The target is a cytoplasmic protein from Streptococcus.

Target sequence: MIMNKFQAFKETLSAESLKAVYDETRLEVASDEREGTEAFSVALATQMAINLIEKYHDWLNDNSK

Starting antibody Fv, numbered sequentially along each chain: VH: QVQLKESGPGLVAPSQSLSITCTVSGFSVAINGVNWVRQPPEKGLEWLGMIIVLDLTTYNSALKSRLSITKDNSKSQVFLKMNSLQTDDTARYYCAMPFRRRGFTYWGQGTLVTVSA VL: NIMMTQSPSSLAVSAGEKVTMSCKSSQSFPNSDLFNRLIAWYQQKPGQSPKLLIYWASNRASGVPDRFTGSGSGTDFTLTINSVQTEDLAVYYCHQEFGRQTFGGGTKLEIK

Predicted complex (target, then binder):
């Protein structure tokens, strides 16, 4: 059931793993002129969401069998 | 089957502007970054800039005052504009896209732009 | 900006020989594992677009032969071709993908 898999994935997340995703994402959206603006913050949040969805997709593939 | 194709003017006079279009199929430009790279004849690759999610742009610092990158997500097109062209801007201009930050997995064939009086 | 310096600028070898080329970044990051994930290598054969060979410093892209090996961390990265083939005639570029991205100057490989 999809809810069981999503809950299992969420249990793999930790402060450390989320910090790693954030650090990776910050490198992707780094702009020396726009840091601290609302536009930068929204882009960073959006990219982090995409990257977390990607990690869930990969976790599903690794755990689908 | 991701495909990128650059379309540009070919020949441009000095001091004029360059406009190149990258048309992308099989991959979303709304959420995946698009990069511009040029290569002068017999020389190396030079990164020009990128446009990523929500139209955030980053440019090569040496060229930043002359560059503008925009996109139209609904047409799957990305646009490079470069002002004040000189002969040393003669190059093959590529668009390129990473797959999951695994380097530039996808490249167009590039379009040659010659700046000549 | 992080500069990427490649060496040598060119070399010529016989088919079957081992080739090693270097790429060095002008600065390091405290988290070197994260920076390694921003390092790629490309092959550009005459008249062609660049082709991705290595991503994340050491991962071969799809379809890349086993003879191509990427290694290194921190500021020092290496591309090795264990047994050069005649079709490996190309210029090889390293690339860092952090913010204002940069390519190395390239290493031209010729076959004697």
């Amino acid at each position: 059931m999809i809810m069981n898999k999503f809950q299992a994935f969420k249990e793999t997340l930790s402060a450390e793993s989320l910090k790693a995703v954030y650090d990776e994402t910050r490198l992707e959206v780094a702009s020396d002129e726009r840091e601290g603006t609302e536009a930068f913050s929204v882009a960073l949040a959006t990219q982090m969401a995409i990257n977390l969805i990607e990690k869930y997709h990969d976790w599903l593939n690794d755990n689908s069998k | 089957q991701v495909q990128l194709k650059e379309s540009g003017p070919g020949l441009v006079a000095p001091s004029q502007s360059l406009s190149i279009t990258c048309t992308v199929s099989g991959f979303s430009v709304a959420i995946n970054g698009v990069n511009w790279v040029r290569q002068p004849p017999e020389k190396g690759l030079e990164w020009l800039g990128m446009i990523i999610v929500l139209d955030l742009t980053t440019y090569n610092s040496a060229l930043k005052s002359r560059l503008s990158i925009t996109k139209d997500n609904s047409k799957s097109q990305v646009f490079l504009k470069m002002n004040s062209l000189q002969t040393d801007d003669t190059a093959r201009y590529y668009c390129a896209m990473p797959f999951r930050r695994r380097g530039f997995t996808y490249w167009g064939q590039g379009t040659l732009v010659t700046v000549s009086a | 900006n992080i500069m990427m310096t490649q060496s040598p600028s060119s070399l010529a070898v016989s088919a079957g020989e081992k080739v090693t080329m270097s790429c060095k970044s002008s600065q390091s990051f405290p988290n070197s594992d994260l920076f390694n994930r921003l390092i790629a290598w490309y092959q550009q054969k005459p008249g062609q677009s660049p082709k991705l060979l290595i991503y994340w410093a050491s991962n071969r892209a799809s379809g890349v032969p086993d003879r191509f090996t990427g290694s290194g961390s921190g500021t020092d990265f290496t591309l090795t071709i264990n047994s050069v083939q005649t079709e490996d005639l190309a210029v090889y570029y390293c690339h860092q993908e952090f913010g204002r991205q940069t390519f190395g100057g390239g290493t031209k490989l010729e076959i004697k």

Every structure and outcome here is a computed prediction, and none is confirmed by experiment.

## Step 1: Arginines and a leucine

What does heavy R101P with light R37E/L38W/R100N do to binding? It greatly impairs predicted binding, and the starting design remains the running best.

Beforehand, heavy Arg101 forms salt bridges with target Glu24 and Glu28, light Arg37 with target Glu24, and light Arg100 with target Asp32 and Glu33. Light Leu38 rests against target Leu27. The variant cannot be placed reliably, so its contacts are unknown. Removing so much positive charge opposite an acidic surface is a plausible cause.

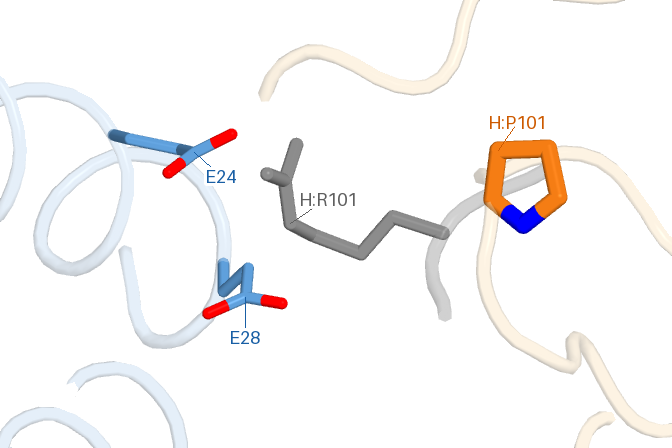
Heavy R101P is laid onto the earlier pose beside target Glu24 and Glu28, with the old side chain gray, the new one orange and target residues blue. In every panel, a dashed line is a polar contact in that particular model; the text follows the consensus of the predictions, so the two can differ.

## Step 2: Leucines and phenylalanines

Is heavy L54R/F104L with light F35Y/F98L a weaker or stronger partner for the target? Stronger, the prediction says, and it becomes the running best.

Heavy Arg54 keeps the leucine's contacts with target Val42 and Thr46 and adds Ala43, presumably using its long aliphatic stem. Light Tyr35 reaches target Leu27, where phenylalanine had no lasting contact. Light Leu98 loses target Ala30 and only grazes Leu27, while heavy position 104 stays off the interface. No edit can claim the gain alone.

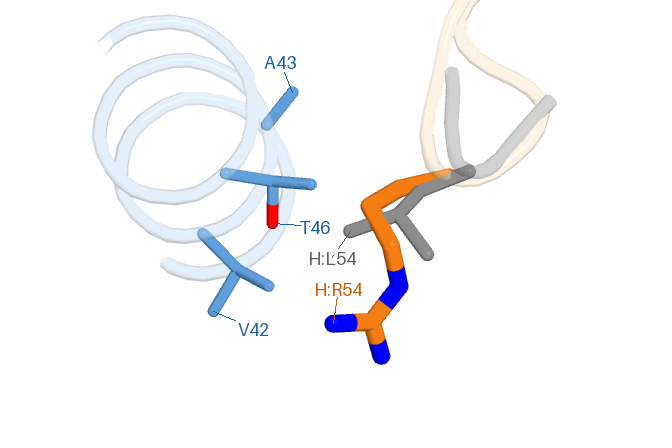
Heavy L54R is shown with target Val42, Ala43 and Thr46.

## Step 3: A ring in CDR-H3

Does heavy R101F retain, exceed or fall short of the running best's binding? It is predicted to exceed it, and the edit is kept.

In the preceding design, heavy Arg101 pairs with target Glu24, Glu28 and Glu54 and hydrogen-bonds to Asn51. Phenylalanine gives up those bonds but still lies against target Glu28, and light Arg37 now packs against target Glu24. Exposed salt bridges compete with water, so a ring covering the glutamate's carbon chain may be worth more here.

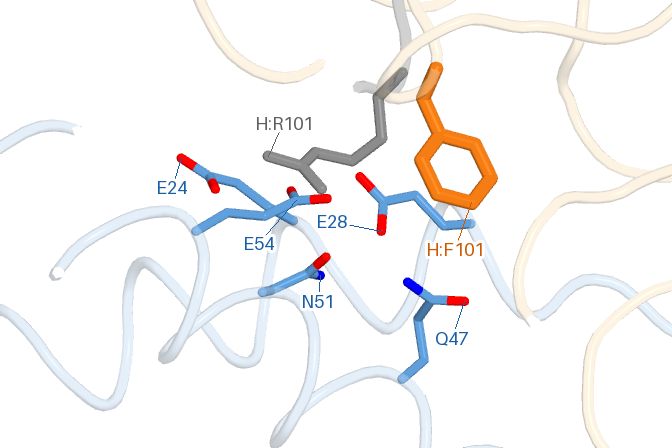
Heavy R101F is shown with target Glu24, Glu28, Gln47, Asn51 and Glu54.

## Step 4: Larger side chains

How does binding respond to heavy T58Y/F99W with light P30L? Modelled binding improves, and all three edits carry forward.

Heavy Thr58, in CDR-H2, only brushes target Ser31 and Asp32. Tyrosine settles against target Ala30 and hydrogen-bonds to its backbone, while the backbone of heavy Thr57 gains a hydrogen bond to target Arg34. A better hold on this target loop may explain the gain, although the other two edits, which make no stable contact, could act indirectly.

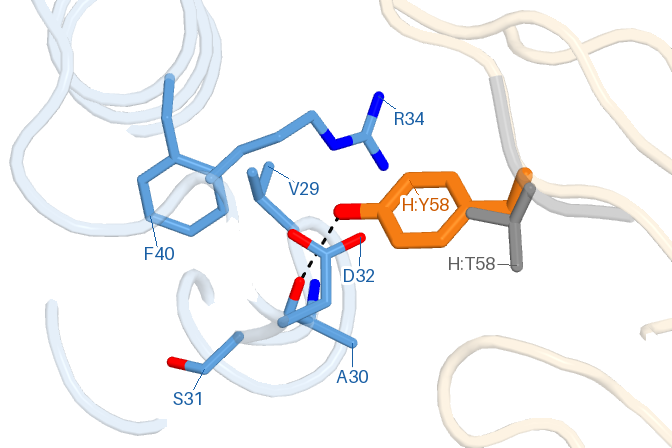
Heavy T58Y is shown with target Val29, Ala30, Ser31, Asp32, Arg34 and Phe40.

## Step 5: Hydrophobic shapes

Does heavy V53L/F101W with light L98I make a weaker or stronger partner? A far weaker one, by prediction, so the running best stands.

Heavy Leu53 adds target Gln47 to the valine's contacts with Ala43 and Thr46, but neighbouring heavy Arg54 loses target Thr46. Heavy Phe101 by now touches target Leu27 and Glu28, and tryptophan keeps only Glu28. Light position 98 remains marginal. The extra bulk may disturb an already close fit.

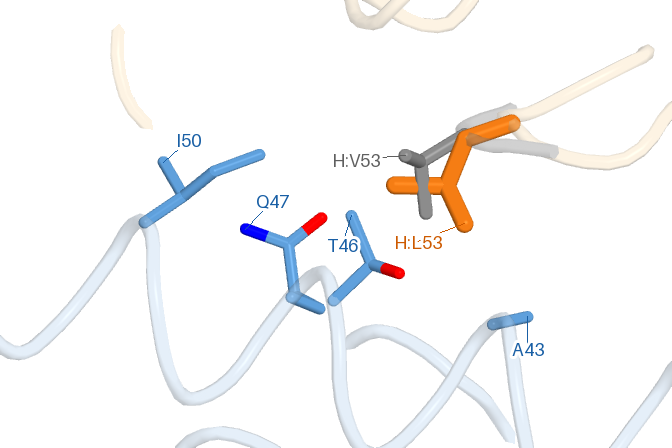
Heavy V53L is shown with target Ala43, Thr46, Gln47 and Ile50.

## Step 6: Tyrosines and a glutamate

Does heavy Y58T with light Y35W/E97R match, surpass or trail the running best? It trails in computed binding and is set aside.

Heavy Thr58 keeps the hydrogen bond to target Ala30 but leans on Ser31. Its neighbours shift too: heavy Leu56 and Thr57 leave target Arg34 for Ser31 and Asp32, and heavy Lys64 trades target Glu33 for Asp32. Light Trp35 loses target Leu27, and light position 97 makes no lasting contact either way. Both the shifted loop contacts and the lost packing may contribute.

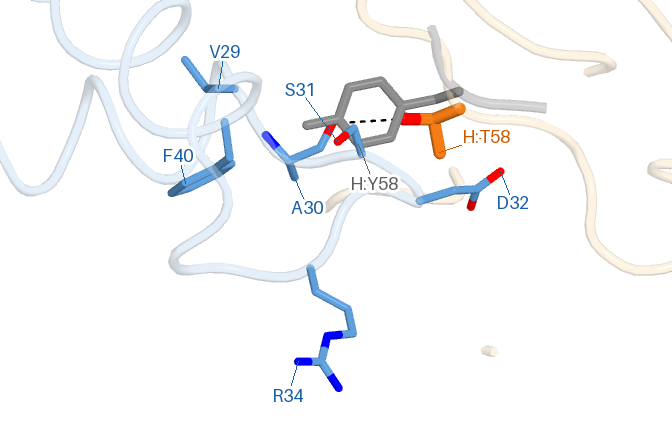
Heavy Y58T is shown with target Val29, Ala30, Ser31, Asp32, Arg34 and Phe40.

## Step 7: An amide in CDR-H2

What is the effect of heavy L56Q? Predicted binding is severely impaired, and the leucine stays.

Heavy Leu56 nestles among target Arg34, Phe40 and Ala43. With glutamine, no dependable arrangement of the complex emerges. Because this edit comes alone, the loss belongs to it. The likely reason is that a polar amide sits poorly among a ring, a methyl group and an arginine's stem.

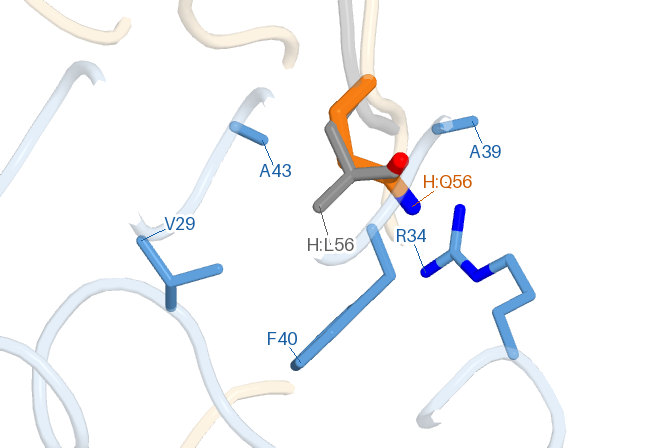
Heavy L56Q is laid onto the earlier pose beside target Val29, Arg34, Ala39, Phe40 and Ala43.

## Step 8: Aliphatic edits

Is heavy I31V/V53I/R54I/Y58M a stronger or weaker partner? Weaker, it appears from the prediction, and none of it is kept.

Shortening heavy Ile31 loses target Ile50, leaving a faint touch on Gln47. Heavy Ile53 holds the valine's contacts, but heavy Ile54 misses target Ala43. Heavy Met58 lies against target Ala30 and Ser31 without the tyrosine's hydrogen bond. Heavy Leu56 also loses target Phe40, and heavy Phe101 loses target Leu27, so the cost may be spread widely.

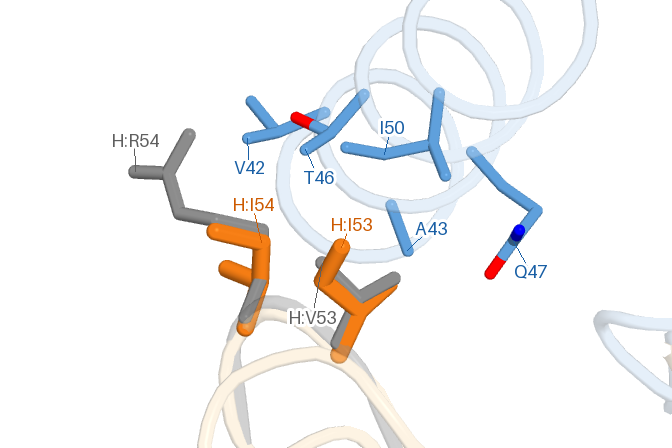
Heavy V53I/R54I is shown with target Val42, Ala43, Thr46, Gln47 and Ile50.

## Step 9: Across two heavy loops

Does heavy L56M/Y58F/F101Q retain, exceed or fall short of the running best's binding? It is predicted to fall far short and is dropped.

Heavy Met56 keeps target Phe40 and Ala43 but releases Arg34. Heavy Phe58 touches target Val29 and Ala30, yet has no hydroxyl for the backbone bond. Heavy Gln101 hydrogen-bonds to target Glu28 and Asn51 while losing Leu27, and light Arg100 gains a bond to the backbone of target Ser31. These new polar contacts apparently cannot repay the losses.

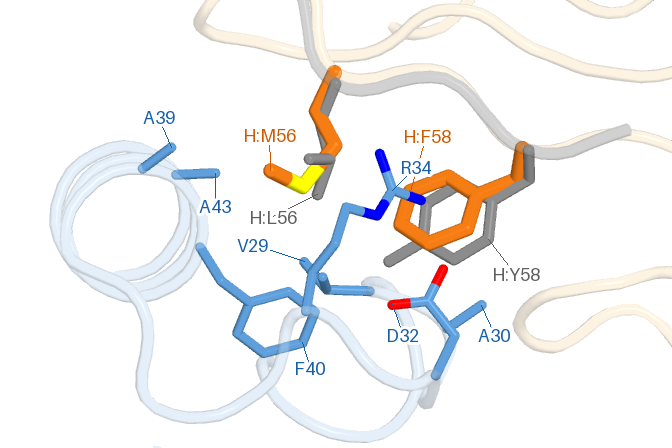
Heavy L56M/Y58F is shown with target Val29, Ala30, Arg34, Phe40 and Ala43.

## Step 10: A ring and two charges

What happens to binding with heavy L56Y/T57E/R100K? Modelled binding drops steeply, leaving the running best unchanged.

Heavy Tyr56 keeps the leucine's partners, adds target Ala39 and hydrogen-bonds to Arg34. Heavy Glu57 preserves the backbone bond to target Arg34. The visible loss is in CDR-H3: heavy Arg100 lies along target Glu54 and forms a salt bridge with Asp58, whereas lysine just skims Glu54. Its shorter reach may matter, though the other edits could share the blame.

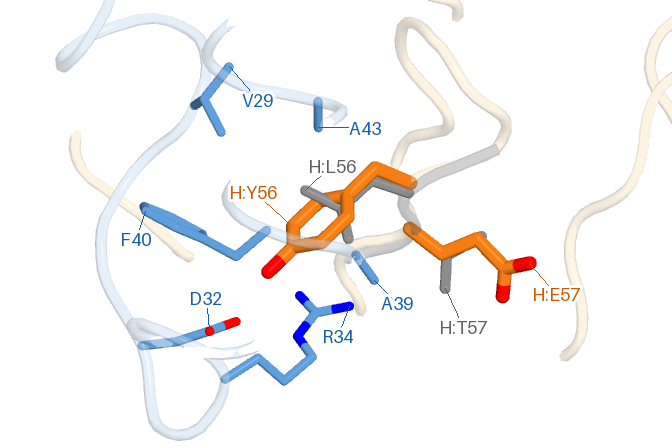
Heavy L56Y/T57E is shown with target Arg34, Ala39, Phe40 and Ala43.

## Step 11: Around target Leu27 and Val29

Is the partner weaker or stronger with heavy I52M and light Y35V/L38F? It is expected to be weaker, and the edits are discarded.

Heavy Ile52 sits against target Val29, which the more flexible methionine hardly meets. Light Val35 loses target Leu27, while light Phe38 keeps it and adds Glu28. Nearby, heavy Phe101 exchanges target Leu27 for Gln47, and light Leu34 loses target Asp23. The cover over this hydrophobic patch seems to loosen.

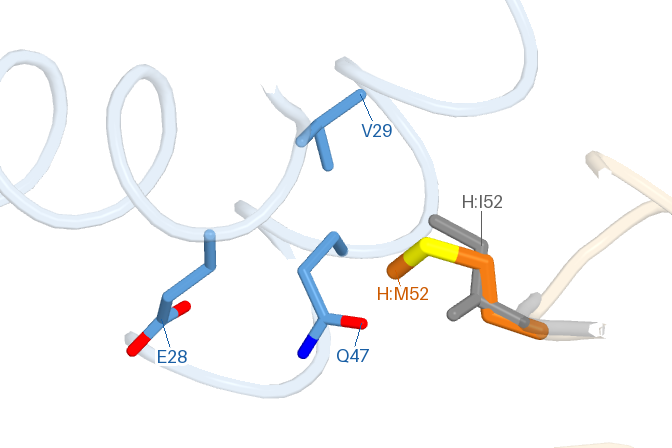
Heavy I52M is shown with target Glu28, Val29 and Gln47.

## Step 12: Aromatics and an aspartate

Does heavy I52F/T57D/F101Y equal, beat or lag the running best? It lags far behind in predicted binding and goes no further.

Heavy Phe52 keeps target Val29 and adds Glu28 and Gln47, and heavy Asp57 gains a salt bridge with target Arg34. Heavy Tyr101 loses target Leu27, as tryptophan and glutamine do at that position. That is suggestive, but the contacts do not explain so large a drop.

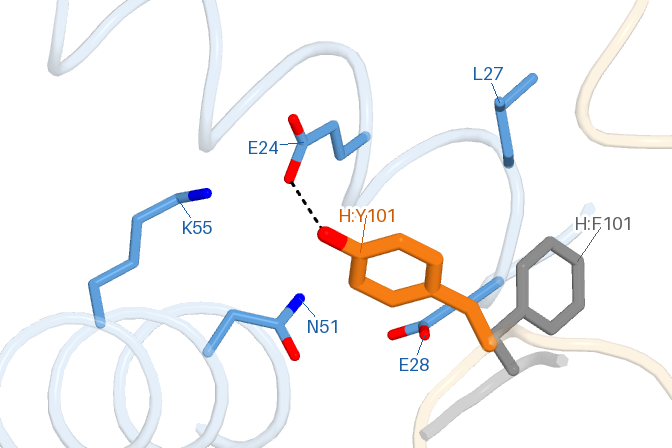
Heavy F101Y is shown with target Glu24, Leu27, Glu28, Asn51 and Lys55.

## Step 13: Neutral replacements

How does heavy R54L/R100N with light Y35Q affect binding? Computed binding is greatly impaired, so the running best holds.

Heavy Leu54 gives up target Ala43, and light Gln35 gives up target Leu27. Heavy Asn100 loses the salt bridge to target Asp58 and scarcely reaches Glu54. The parallel with lysine in step 10 suggests that this position benefits from arginine's length as well as its charge, though neither step isolates it.

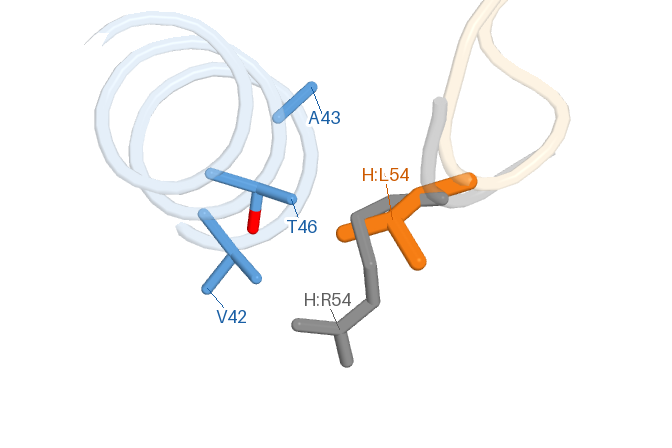
Heavy R54L is shown with target Val42, Ala43 and Thr46.

## Step 14: The light chain alone

Is light N31D/L38I/E97L a weaker or stronger partner? Stronger, as modelled, and it becomes the running best.

Light Ile38, in CDR-L1, meets target Leu27 as the leucine does, keeping a hydrophobic pairing. Light positions 31 and 97 have no persistent target contact before or after. The contacts leave this gain unexplained.

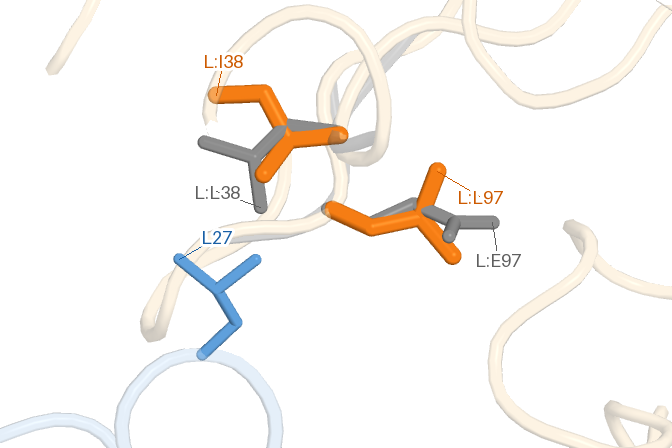
Light L38I/E97L is shown with target Leu27.

## Step 15: Edits in three loops

Does heavy R54I with light Y35R/G99Y retain, exceed or fall short of the running best's binding? It falls short in the prediction and is not adopted.

Light Tyr99 presses against target Ala30, which glycine only brushes, but light Arg35 loses target Leu27. As in step 8, heavy Ile54 lacks target Ala43 and heavy Leu56 loses target Phe40. The repetition hints that isoleucine at heavy position 54 unsettles the loop.

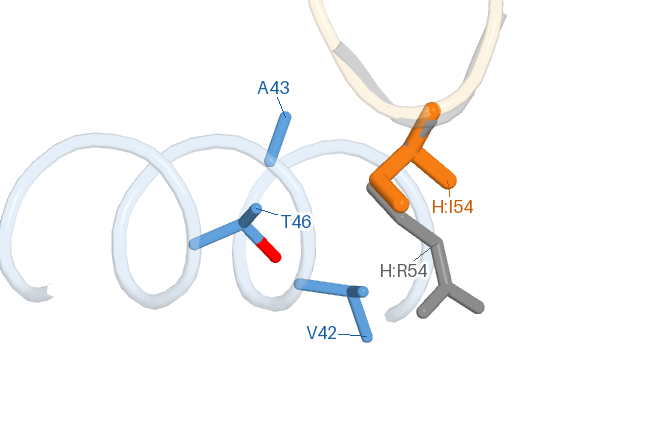
Heavy R54I is shown with target Val42, Ala43 and Thr46.

## What the predictions favor

The overall best comes from step 14 and is predicted to bind far better than the start. It carries heavy L54R/T58Y/F99W/R101F/F104L and light P30L/N31D/F35Y/L38I/E97L/F98L.

Final sequence: VH: QVQLKESGPGLVAPSQSLSITCTVSGFSVAINGVNWVRQPPEKGLEWLGMIIVRDLTYYNSALKSRLSITKDNSKSQVFLKMNSLQTDDTARYYCAMPWRFRGLTYWGQGTLVTVSA VL: NIMMTQSPSSLAVSAGEKVTMSCKSSQSFLDSDLYNRIIAWYQQKPGQSPKLLIYWASNRASGVPDRFTGSGSGTDFTLTINSVQTEDLAVYYCHQLLGRQTFGGGTKLEIK

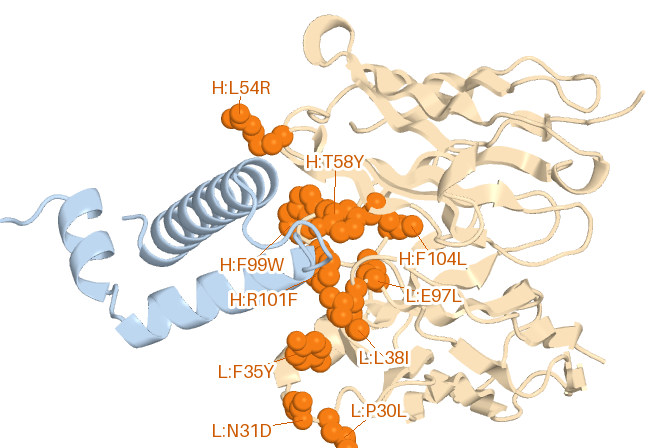
The final complex is shown with the target pale blue, the binder pale orange and side chains that differ from the start as orange spheres.

So what does this target want? The predictions favor well-fitted hydrophobic side chains bordered by positive charge. Single edits give the clearest evidence: leucine over glutamine at heavy 56, against target Arg34, Phe40 and Ala43, and phenylalanine over arginine at heavy 101, against target Leu27 and Glu28.

The remaining preferences rest on grouped edits and modelled contacts. Target Leu27 is surrounded by light Leu34, Tyr35, Ile38 and Leu98. Aliphatic heavy Ile31, Ile52 and Val53 meet target Ile50, Val29 and Ala43 respectively, while heavy Arg54 spans target Val42, Ala43 and Thr46. Heavy Tyr58 and the backbone of heavy Thr57 hydrogen-bond to the target loop. Heavy Arg100, heavy Lys64 and light Arg37 pair with target Asp58, Glu33 and Glu24 respectively.

The predictions discourage stripping several arginines at once, shortening heavy Arg100, replacing light Tyr35, and using bulkier residues at heavy 52 or 53 or a ring side chain larger than phenylalanine at heavy 101. They favor preserving the packing on target Leu27 and Phe40 over adding polar bonds at its expense.